# Side-chain swaps in a nanobody against an ImmA/IrrE metallo-endopeptidase

The target is an ImmA/IrrE family metallo-endopeptidase from Pseudoflavonifractor, possibly a single domain of it: MNKVSFSGICKKYGIRLHSFRAAEKYMKMVNLDPSKSSGYSVYQNNPIILYDDERPIEEIRFTVAHELGHILLGHLNYRQKDGVIPEWAEQEANTFASVLIANEILKQCGKGDFTK

The starting binder is a 118-residue nanobody: QVQLVESGGGLVQAGGSLRLSCAASGSVSSILTTGWYRQAPGKERELVAAIISADGRIYYADSVKGRFTISRDNAKNTVYLQMNSLKPEDTAVYYCAAANLDDNRRYWGQGTQVTVSS

Computed backbone of the complex, before any changes:
Amino acid sequence: MNKVSFSGICKKYGIRLHSFRAAEKYMKMVNLDPSKSSGYSVYQNNPIILYDDERPIEEIRFTVAHELGHILLGHLNYRQKDGVIPEWAEQEANTFASVLIANEILKQCGKGDFTK
Amino acid sequence: QVQLVESGGGLVQAGGSLRLSCAASGSVSSILTTGWYRQAPGKERELVAAIISADGRIYYADSVKGRFTISRDNAKNTVYLQMNSLKPEDTAVYYCAAANLDDNRRYWGQGTQVTVSS
């Protein structure tokens, strides 16, 4: 499992992560353009996060945290027909991603004291 | 579906404290995140604090850090916002909101007025 998955949260809620490369057929079918974004979040019986696996790892981490923010904050039902999520929701997801990443760093730094 | 009921708002002098409650019912096991939002007159609604159900991770807006505390009582399906050192700029309608996994919708309470007088 790679460091970009936030796997505890994703496992608990059945959130699946797929790289753009692994999801190429699906993305074509639903007209998600991998050149227009570093990530997408969609709902298809369960929440799915798609991310560009060719980007640097720290960009991927932020992208996944951002898309996870959309899912955790309930933004996907506000998606427009063209796939665009409202600006207010993008700002919420950016702010929330910063908290998720900071908490992940603190968790790594306190690995021996995790339960404290 | 999730139903949310806020309580605890009111009028308080600057420097005072209030505790807001958000009681959830319905599909409570599907709640991903519970958050407090506020909307002052003429302003957009803003996220103030949130707690993730899975592991209790907490977010605070910069404007309330150190003064507000969000907490959750899982047995009561209730999320609290303890608001200390209140300022007139904290005056707003406070809304509880919960994101639901099953339909990926955000559900809102009706809101509770908090008024901080100088």
């Amino acid at each position: 499992m790679n460091k970009v998955s936030f796997s505890g949260i994703c496992k608990k809620y059945g959130i699946r992560l797929h790289s753009f490369r692994a999801a190429e057929k699906y993305m074509k079918m639903v007209n998600l353009d991998p050149s227009k974004s570093s990530g997408y979040s969609v709902y298809q019986n369960n929440p799915i996060i798609l991310y560009d696996d060719e980007r640097p790892i720290e960009e991927i981490r932020f992208t996944v945290a951002h898309e996870l923010g959309h899912i955790l904050l309930g933004h996907l039902n506000y998606r427009q027909k063209d796939g665009v999520i409202p600006e207010w929701a993008e700002q919420e997801a950016n702010t929330f991603a910063s908290v998720l990443i900071a908490n992940e760093i603190l968790k790594q730094c306190g690995k021996g004291d995790f339960t404290k | 579906q999730v139903q949310l009921v806020e309580s605890g708002g009111g009028l308080v002098q600057a420097g005072g404290s209030l505790r807001l409650s958000c009681a959830a019912s319905g599909s409570v096991s599907s709640i991903l995140t519970t958050g407090w939002y506020r909307q002052a007159p003429g302003k957009e609604r803003e996220l103030v604090a949130a707690i993730i159900s899975a592991d209790g991770r907490i977010y605070y807006a910069d404007s309330v850090k150190g003064r507000f505390t969000i907490s959750r009582d899982n047995a009561k399906n209730t999320v609290y916002l303890q608001m200390n050192s209140l300022k007139p700029e904290d005056t707003a309608v406070y809304y509880c909101a919960a994101a639901n996994l099953d339909d990926n919708r955000r559900y809102w309470g009706q809101g509770t007025q908090v008024t901080v007088s100088s």

The site is mostly helical. Target I9, Y13, I71, L72, L73 and F96 offer a hydrophobic surface, bordered by Y43 on a strand and by polar residues such as N77, E92 and N103.

All structures and verdicts here come from computation, and no affinity has been measured. Numbering runs sequentially along each chain, without an antibody scheme. Every swap is made in the binder, starting from the incumbent, the best design so far.

## Candidate 1: N104->D + R105->Y

In CDR3, N104 packs against target Y43 and L76, and R105 against target N77. The modelled interface deteriorates sharply. No reliable pose emerges, so there are no new contacts to inspect. A negative charge beside target L76 may be costly, though the tyrosine could also be responsible.

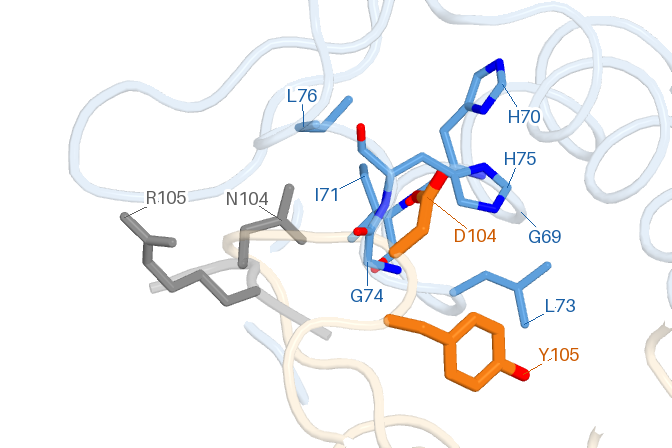
N104->D + R105->Y laid onto the earlier pose near target I71, H75 and L76, with old side chains gray, new ones orange and target residues blue. Here and below, any dashes link polar atoms that lie close in one sampled model; some don't hold up in repeat predictions, and the text doesn't count them.

## Candidate 2: T33->V + I52->L

T33 in CDR1 hydrogen-bonds to the backbone of target L72, while I52 in CDR2 lies against target L72 and F96. The pair is predicted to be strongly deleterious, and the binder cannot be placed with confidence. Valine resembles threonine in shape but lacks its hydroxyl, which may matter here, as may leucine's different branching.

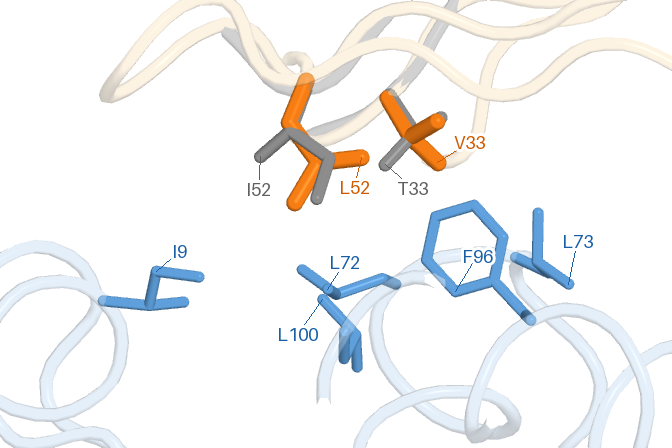
T33->V + I52->L laid onto the earlier pose near target L72, L73 and F96.

## Candidate 3: S53->I + N104->M

S53 grazes target Y13, and N104 rests on target Y43 and L76. The swaps are predicted to be neutral, and the incumbent stays. The binder takes a different pose, in which I53 has no consistent contact and M104 meets target I9, Y13, L72, F96 and L100. Similar outcomes can therefore hide different interfaces.

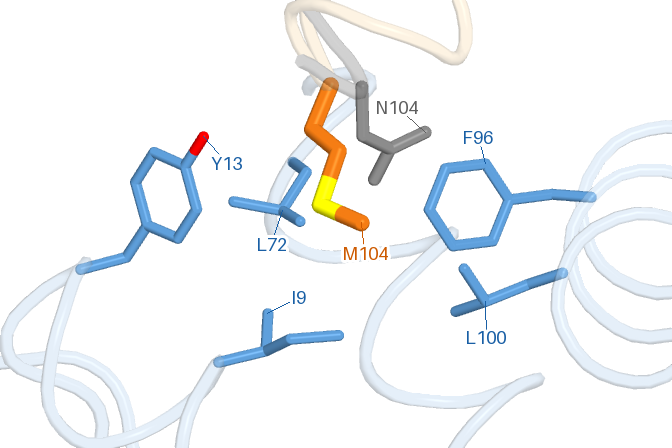
N104->M near target I9, Y13, L72, F96 and L100, with the old binder laid onto the new pose.

## Candidate 4: I58->T + Y59->K

In CDR2, I58 only brushes target V99 and N103, whereas Y59 covers target T95, F96 and V99. By the model, this candidate is far less likely to bind, and its pose is uncertain. Lysine is the stronger suspect, since it brings a charge to a largely nonpolar patch.

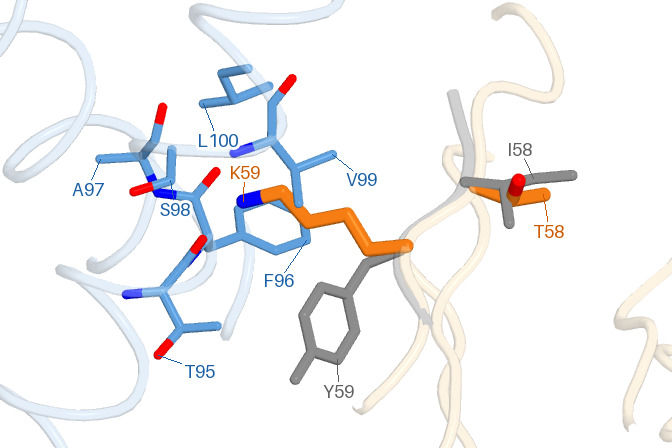
I58->T + Y59->K laid onto the earlier pose near target T95, F96 and V99.

## Candidate 5: L32->D + D55->N

L32 in CDR1 nestles against target Y13, I71 and L72, and D55 in CDR2 touches target I9. The modelled interface deteriorates badly, leaving no dependable pose. Burying a carboxylate among hydrophobic side chains would carry a heavy desolvation cost, although the two swaps cannot be separated.

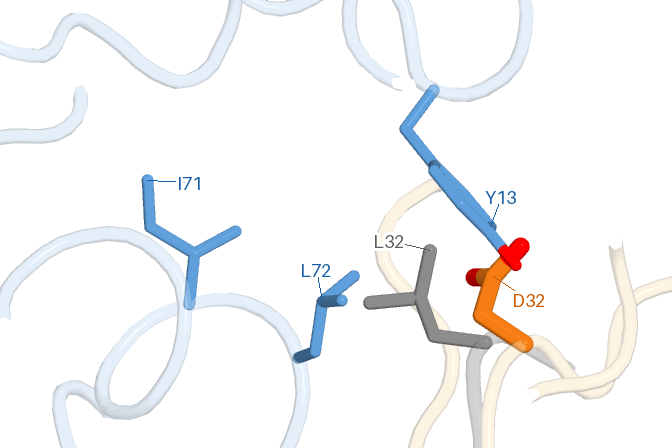
L32->D beside target Y13, I71 and L72.

## Candidate 6: L32->R + R105->V

The same leucine, on target Y13, I71 and L72, changes along with R105, which contacts target N77. The combination is predicted to be severely deleterious. Again no pose is convincing, suggesting that the patch around position 32 dislikes either charge.

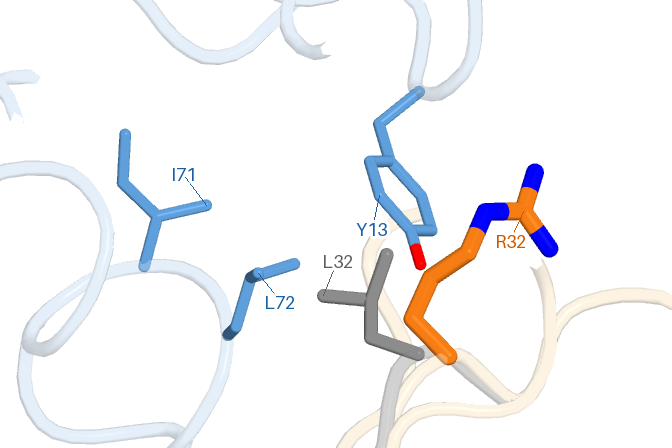
L32->R beside target Y13, I71 and L72.

## Candidate 7: I58->T + D102->E

I58 sits at the fringe of target V99 and N103, and D102 in CDR3 uses its backbone to hydrogen-bond to target Y43. The modelled interface is about as good as before, so neither swap is kept.

T58 makes no lasting contact and E102 only skims target Y43. Binder L101 loses its bond to that tyrosine, while binder N104 gains one to target N77 as R105 leaves it. Tolerance of T58 points to K59 as the problem in candidate 4.

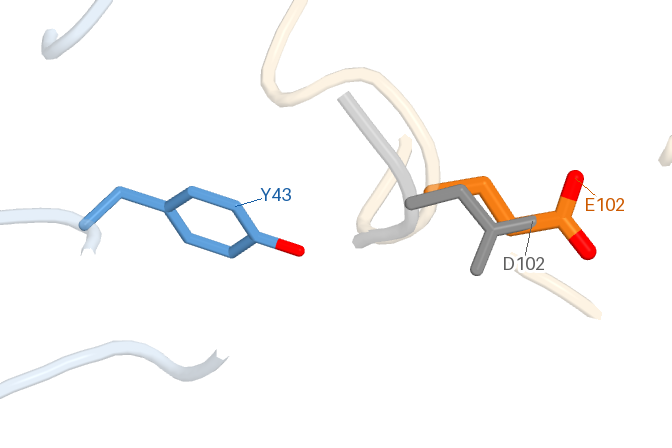
D102->E beside target Y43.

## Candidate 8: T33->V + A54->Y

T33 bonds to the backbone of target L72. A54 in CDR2 packs against target K12 and Y13, with a backbone hydrogen bond to the latter. Binding becomes much less likely in the model, which settles on no clear pose. The missing hydroxyl is again a suspect, and tyrosine may not fit where alanine approaches so closely.

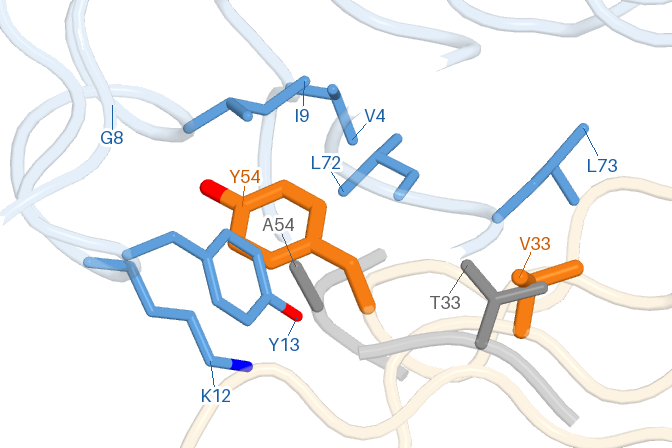
T33->V + A54->Y near target K12, Y13 and L72.

## Candidate 9: L32->M + D103->R

L32 contacts target Y13, I71 and L72, while D103 in CDR3 scarcely reaches target Y43. The pair is predicted to be beneficial and becomes the incumbent.

M32 keeps all three contacts and adds a backbone hydrogen bond to target Y13. The backbone of R103 bonds to target Y43 and N77, while binder L101 and D102 lose their bonds to Y43. Framework Y37 and L47 now reach target E92 and L73, respectively. The gain may reflect a resettling of the whole binder, and neither swap can claim it alone.

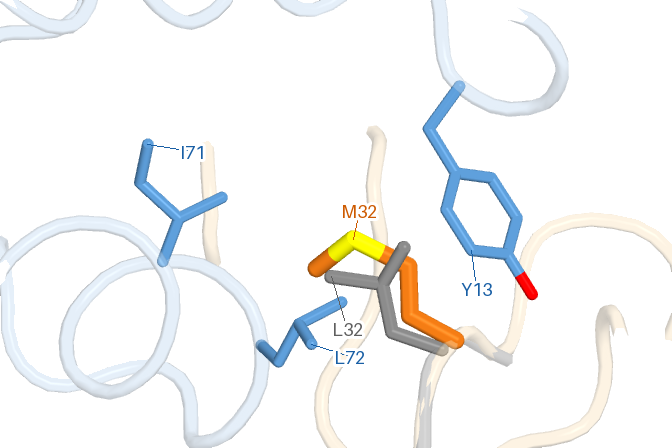
L32->M beside target Y13, I71 and L72.

## Candidate 10: T33->S + N104->D

T33 bonds to the backbone of target L72. N104 now bonds to the backbones of target I71 and L76, packs against G74 and L76, and bonds through its own backbone to N77. The modelled interface deteriorates greatly, with no trustworthy pose. Aspartate cannot donate hydrogen bonds to backbone carbonyls as asparagine can. Serine keeps a hydroxyl, but its missing methyl could also contribute.

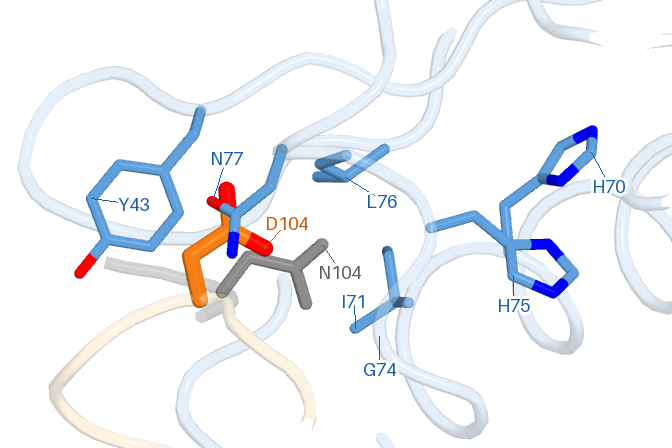
N104->D near target I71, G74, L76 and N77.

## Candidate 11: M32->R + R105->Q

M32 packs against target Y13, I71 and L72 and bonds to Y13, while R105 now hardly contacts target N77. This candidate is far less likely to bind, by the model, and has no well-defined pose. As in candidate 6, a charge on the hydrophobic patch is the probable cause.

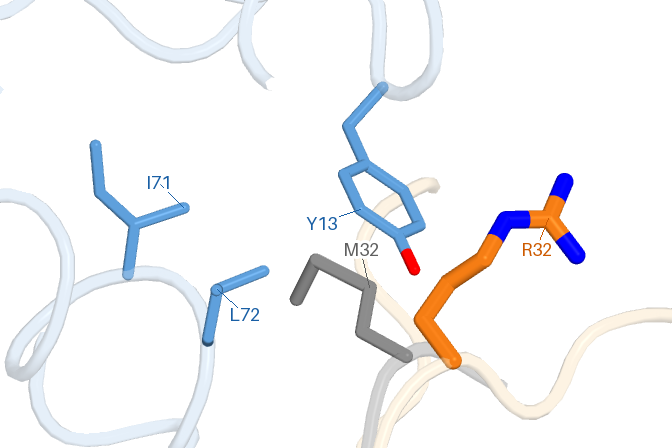
M32->R beside target Y13, I71 and L72.

## Candidate 12: D55->E + D102->I

D55 touches target I9, and D102 lies just within reach of target Y43. The swaps are predicted to be strongly deleterious. Both new residues keep those contacts, but binder Y37, L47 and R57 lose their packing against target E92, L73 and L100, respectively. The local contacts do not explain so large a decline.

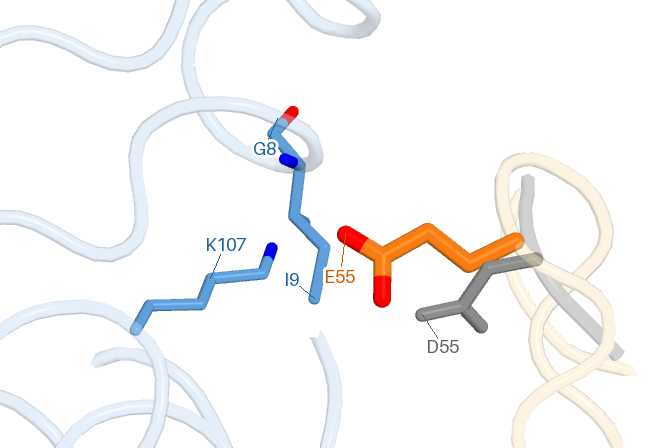
D55->E near target I9 and K107.

## Candidate 13: Y59->V + N104->I

Y59 covers target T95, F96 and V99, and N104 bonds to target I71, L76 and N77. The predicted effect is neutral, and the incumbent stands.

V59 retains target F96 and V99. I104 gives up the hydrogen bonds but packs against target Y43, P47, I71, G74 and L76. Binder I58 gains a bond to target N103, while Y37 and R103 each lose one. Added nonpolar contact may offset the lost polar interactions.

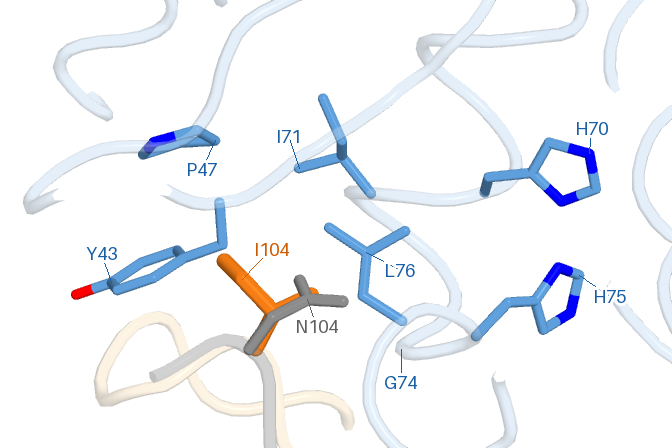
N104->I near target Y43, P47, I71, G74 and L76.

## Candidate 14: R105->S + R106->K

R105 grazes target N77. Its CDR3 neighbour R106 bonds to the backbone of target L73, packs against W88 and forms a salt bridge with E92. The modelled interface improves, and both swaps are carried forward.

S105 remains peripheral. K106 preserves the bond to target L73 and packs against Y78, giving up W88 and E92. Binder M32 also loses its bond to target Y13, and binder R57 its salt bridge to target E104. Lysine may fit better here, but the contacts do not clearly account for the gain.

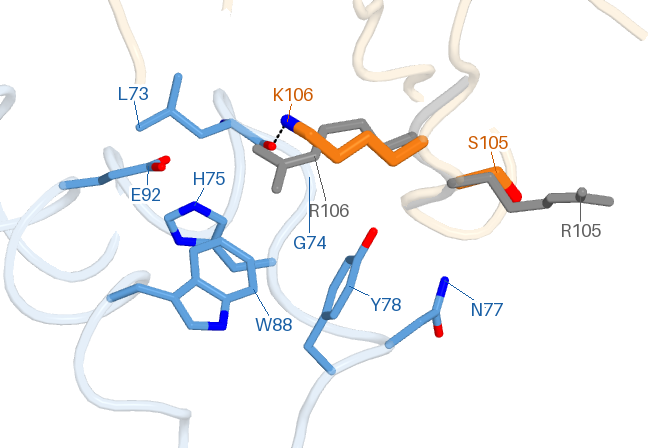
R105->S + R106->K near target L73, N77, Y78, W88 and E92.

## Candidate 15: R57->S + S105->Q

R57 in CDR2 packs against target V99 and hydrogen-bonds to target N103, while S105 brushes target N77. By the model, this candidate is more likely to bind, and it takes over as the incumbent.

S57 keeps the hydrogen bond, and Q105 stays at the edge. Binder A50 gains contact with target F96, and binder D55 forms a salt bridge with target K107. Removing a positive charge near that lysine may help. Tolerance of Q105 also implicates R32 in candidate 11.

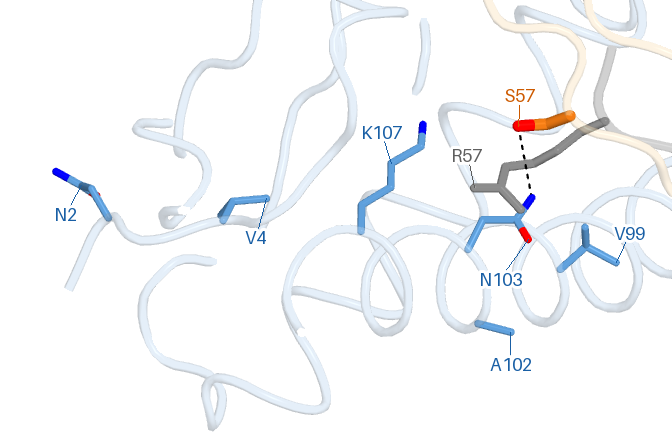
R57->S near target V99, N103 and K107.

## Candidate 16: M32->W + A54->M

M32 lies against target Y13, I71 and L72. A54 packs against target K12 and Y13 and bonds to the latter. The pair is predicted to be highly deleterious, and no credible pose is found. Both replacements are hydrophobic but larger, so crowding around target Y13 is plausible.

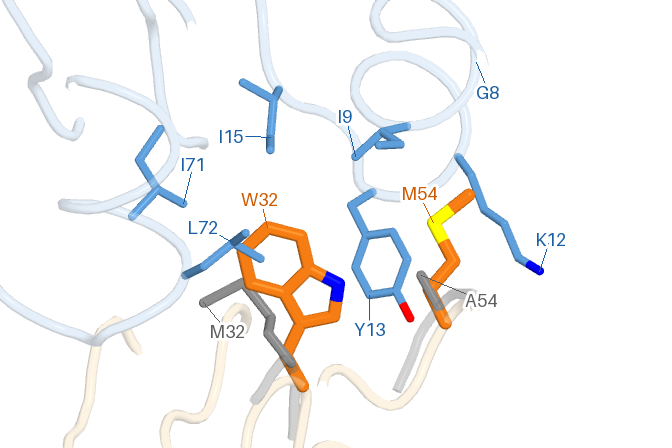
M32->W + A54->M near target K12, Y13, I71 and L72.

## Candidate 17: R103->D + K106->R

These swaps restore two starting residues. R103 bonds through its backbone to target Y43 and N77, while K106 bonds to target L73 and packs against G74 and Y78. The modelled interface deteriorates steeply.

D103 makes no persistent contact. R106 regains target W88 and E92 but lacks the bond to L73, and binder Y37 and N104 lose bonds to target E92 and I71. Because candidate 9 accommodated R106, D103 is the likelier cause, perhaps through a change in loop shape.

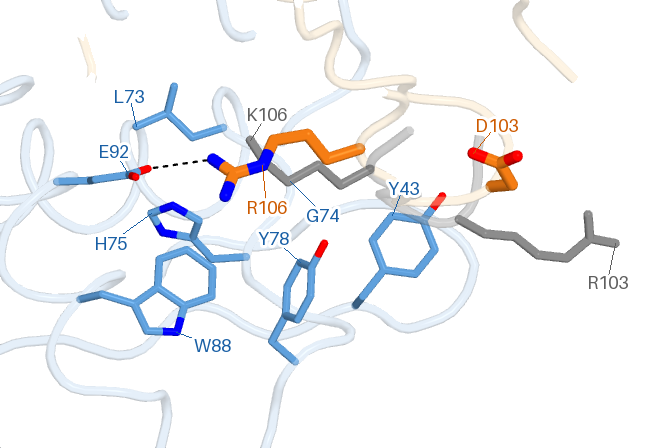
R103->D + K106->R near target Y43, L73, Y78, W88 and E92.

## Candidate 18: S53->D + S57->R

S53 lightly touches target Y13, and S57 hydrogen-bonds to target N103. The candidate is predicted to be neutral and is not adopted. D53 forms a salt bridge with target K12, while R57 trades the hydrogen bond for packing against target L100. The effects may cancel, or both may be small.

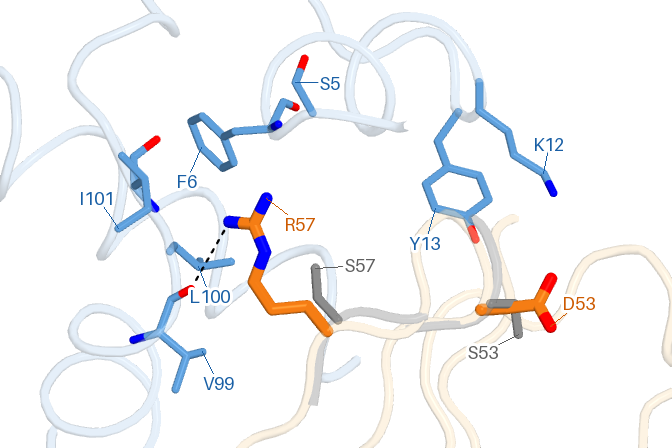
S53->D + S57->R near target K12, Y13 and L100.

## Candidate 19: M32->A + A99->S

M32 spans target Y13, I71 and L72, and A99 in CDR3 rests on target L73. The model makes this candidate much less likely to bind.

A32 packs against and bonds to target Y13 but no longer reaches I71 or L72. S99 exchanges its packing for a bond to the backbone of target L72, and binder R103 loses both its hydrogen bonds. New polar contacts apparently fail to repay the lost hydrophobic cover.

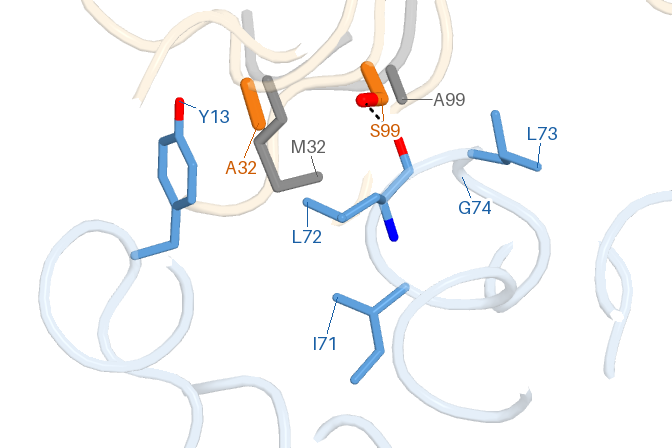
M32->A + A99->S near target Y13, I71, L72 and L73.

## The resulting design

Candidate 15 is the best overall, carrying L32->M + R57->S + D103->R + R105->Q + R106->K. Its interface is modelled with confidence and predicted to be far better than the starting one.

Its sequence is: QVQLVESGGGLVQAGGSLRLSCAASGSVSSIMTTGWYRQAPGKERELVAAIISADGSIYYADSVKGRFTISRDNAKNTVYLQMNSLKPEDTAVYYCAAANLDRNQKYWGQGTQVTVSS

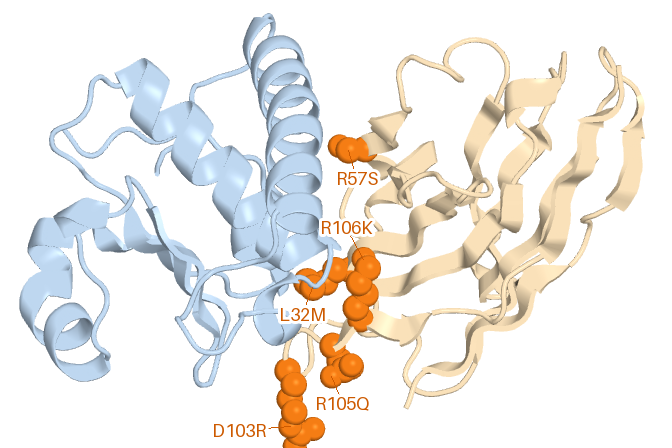
The whole final complex, with the target pale blue, the binder pale orange and side chains that differ from the start shown as orange spheres.

## What this target wants from a binder

The predictions favor medium-sized hydrophobic cover for target Y13, I71 and L72, supplied by methionine or leucine at binder position 32. Binder A50, I52, Y59 and A99 extend that cover over target F96, V99 and L73, and valine is tolerated at 59 alongside I104. Position 54 appears to need a small side chain against target K12 and Y13.

They also favor hydrogen bonds to the target backbone from I71 to L76, made by binder T33, N104 and K106, although isoleucine at 104 may compensate through packing. Binder R103 anchors its backbone to target Y43 and N77, and framework Y37 and W108 bond to target E92 and Y78. At the rim, binder S57 and D55 suit target N103 and K107, while positions 53, 58 and 105 contribute little direct contact.

Since the swaps come in pairs, the warnings are inferences. The predictions argue against charge, great bulk or a very short side chain at binder position 32, replacement of T33, large residues at 54, lysine at 59, and aspartate at 103 or 104. An extra salt bridge alone is no guarantee of a better modelled interface.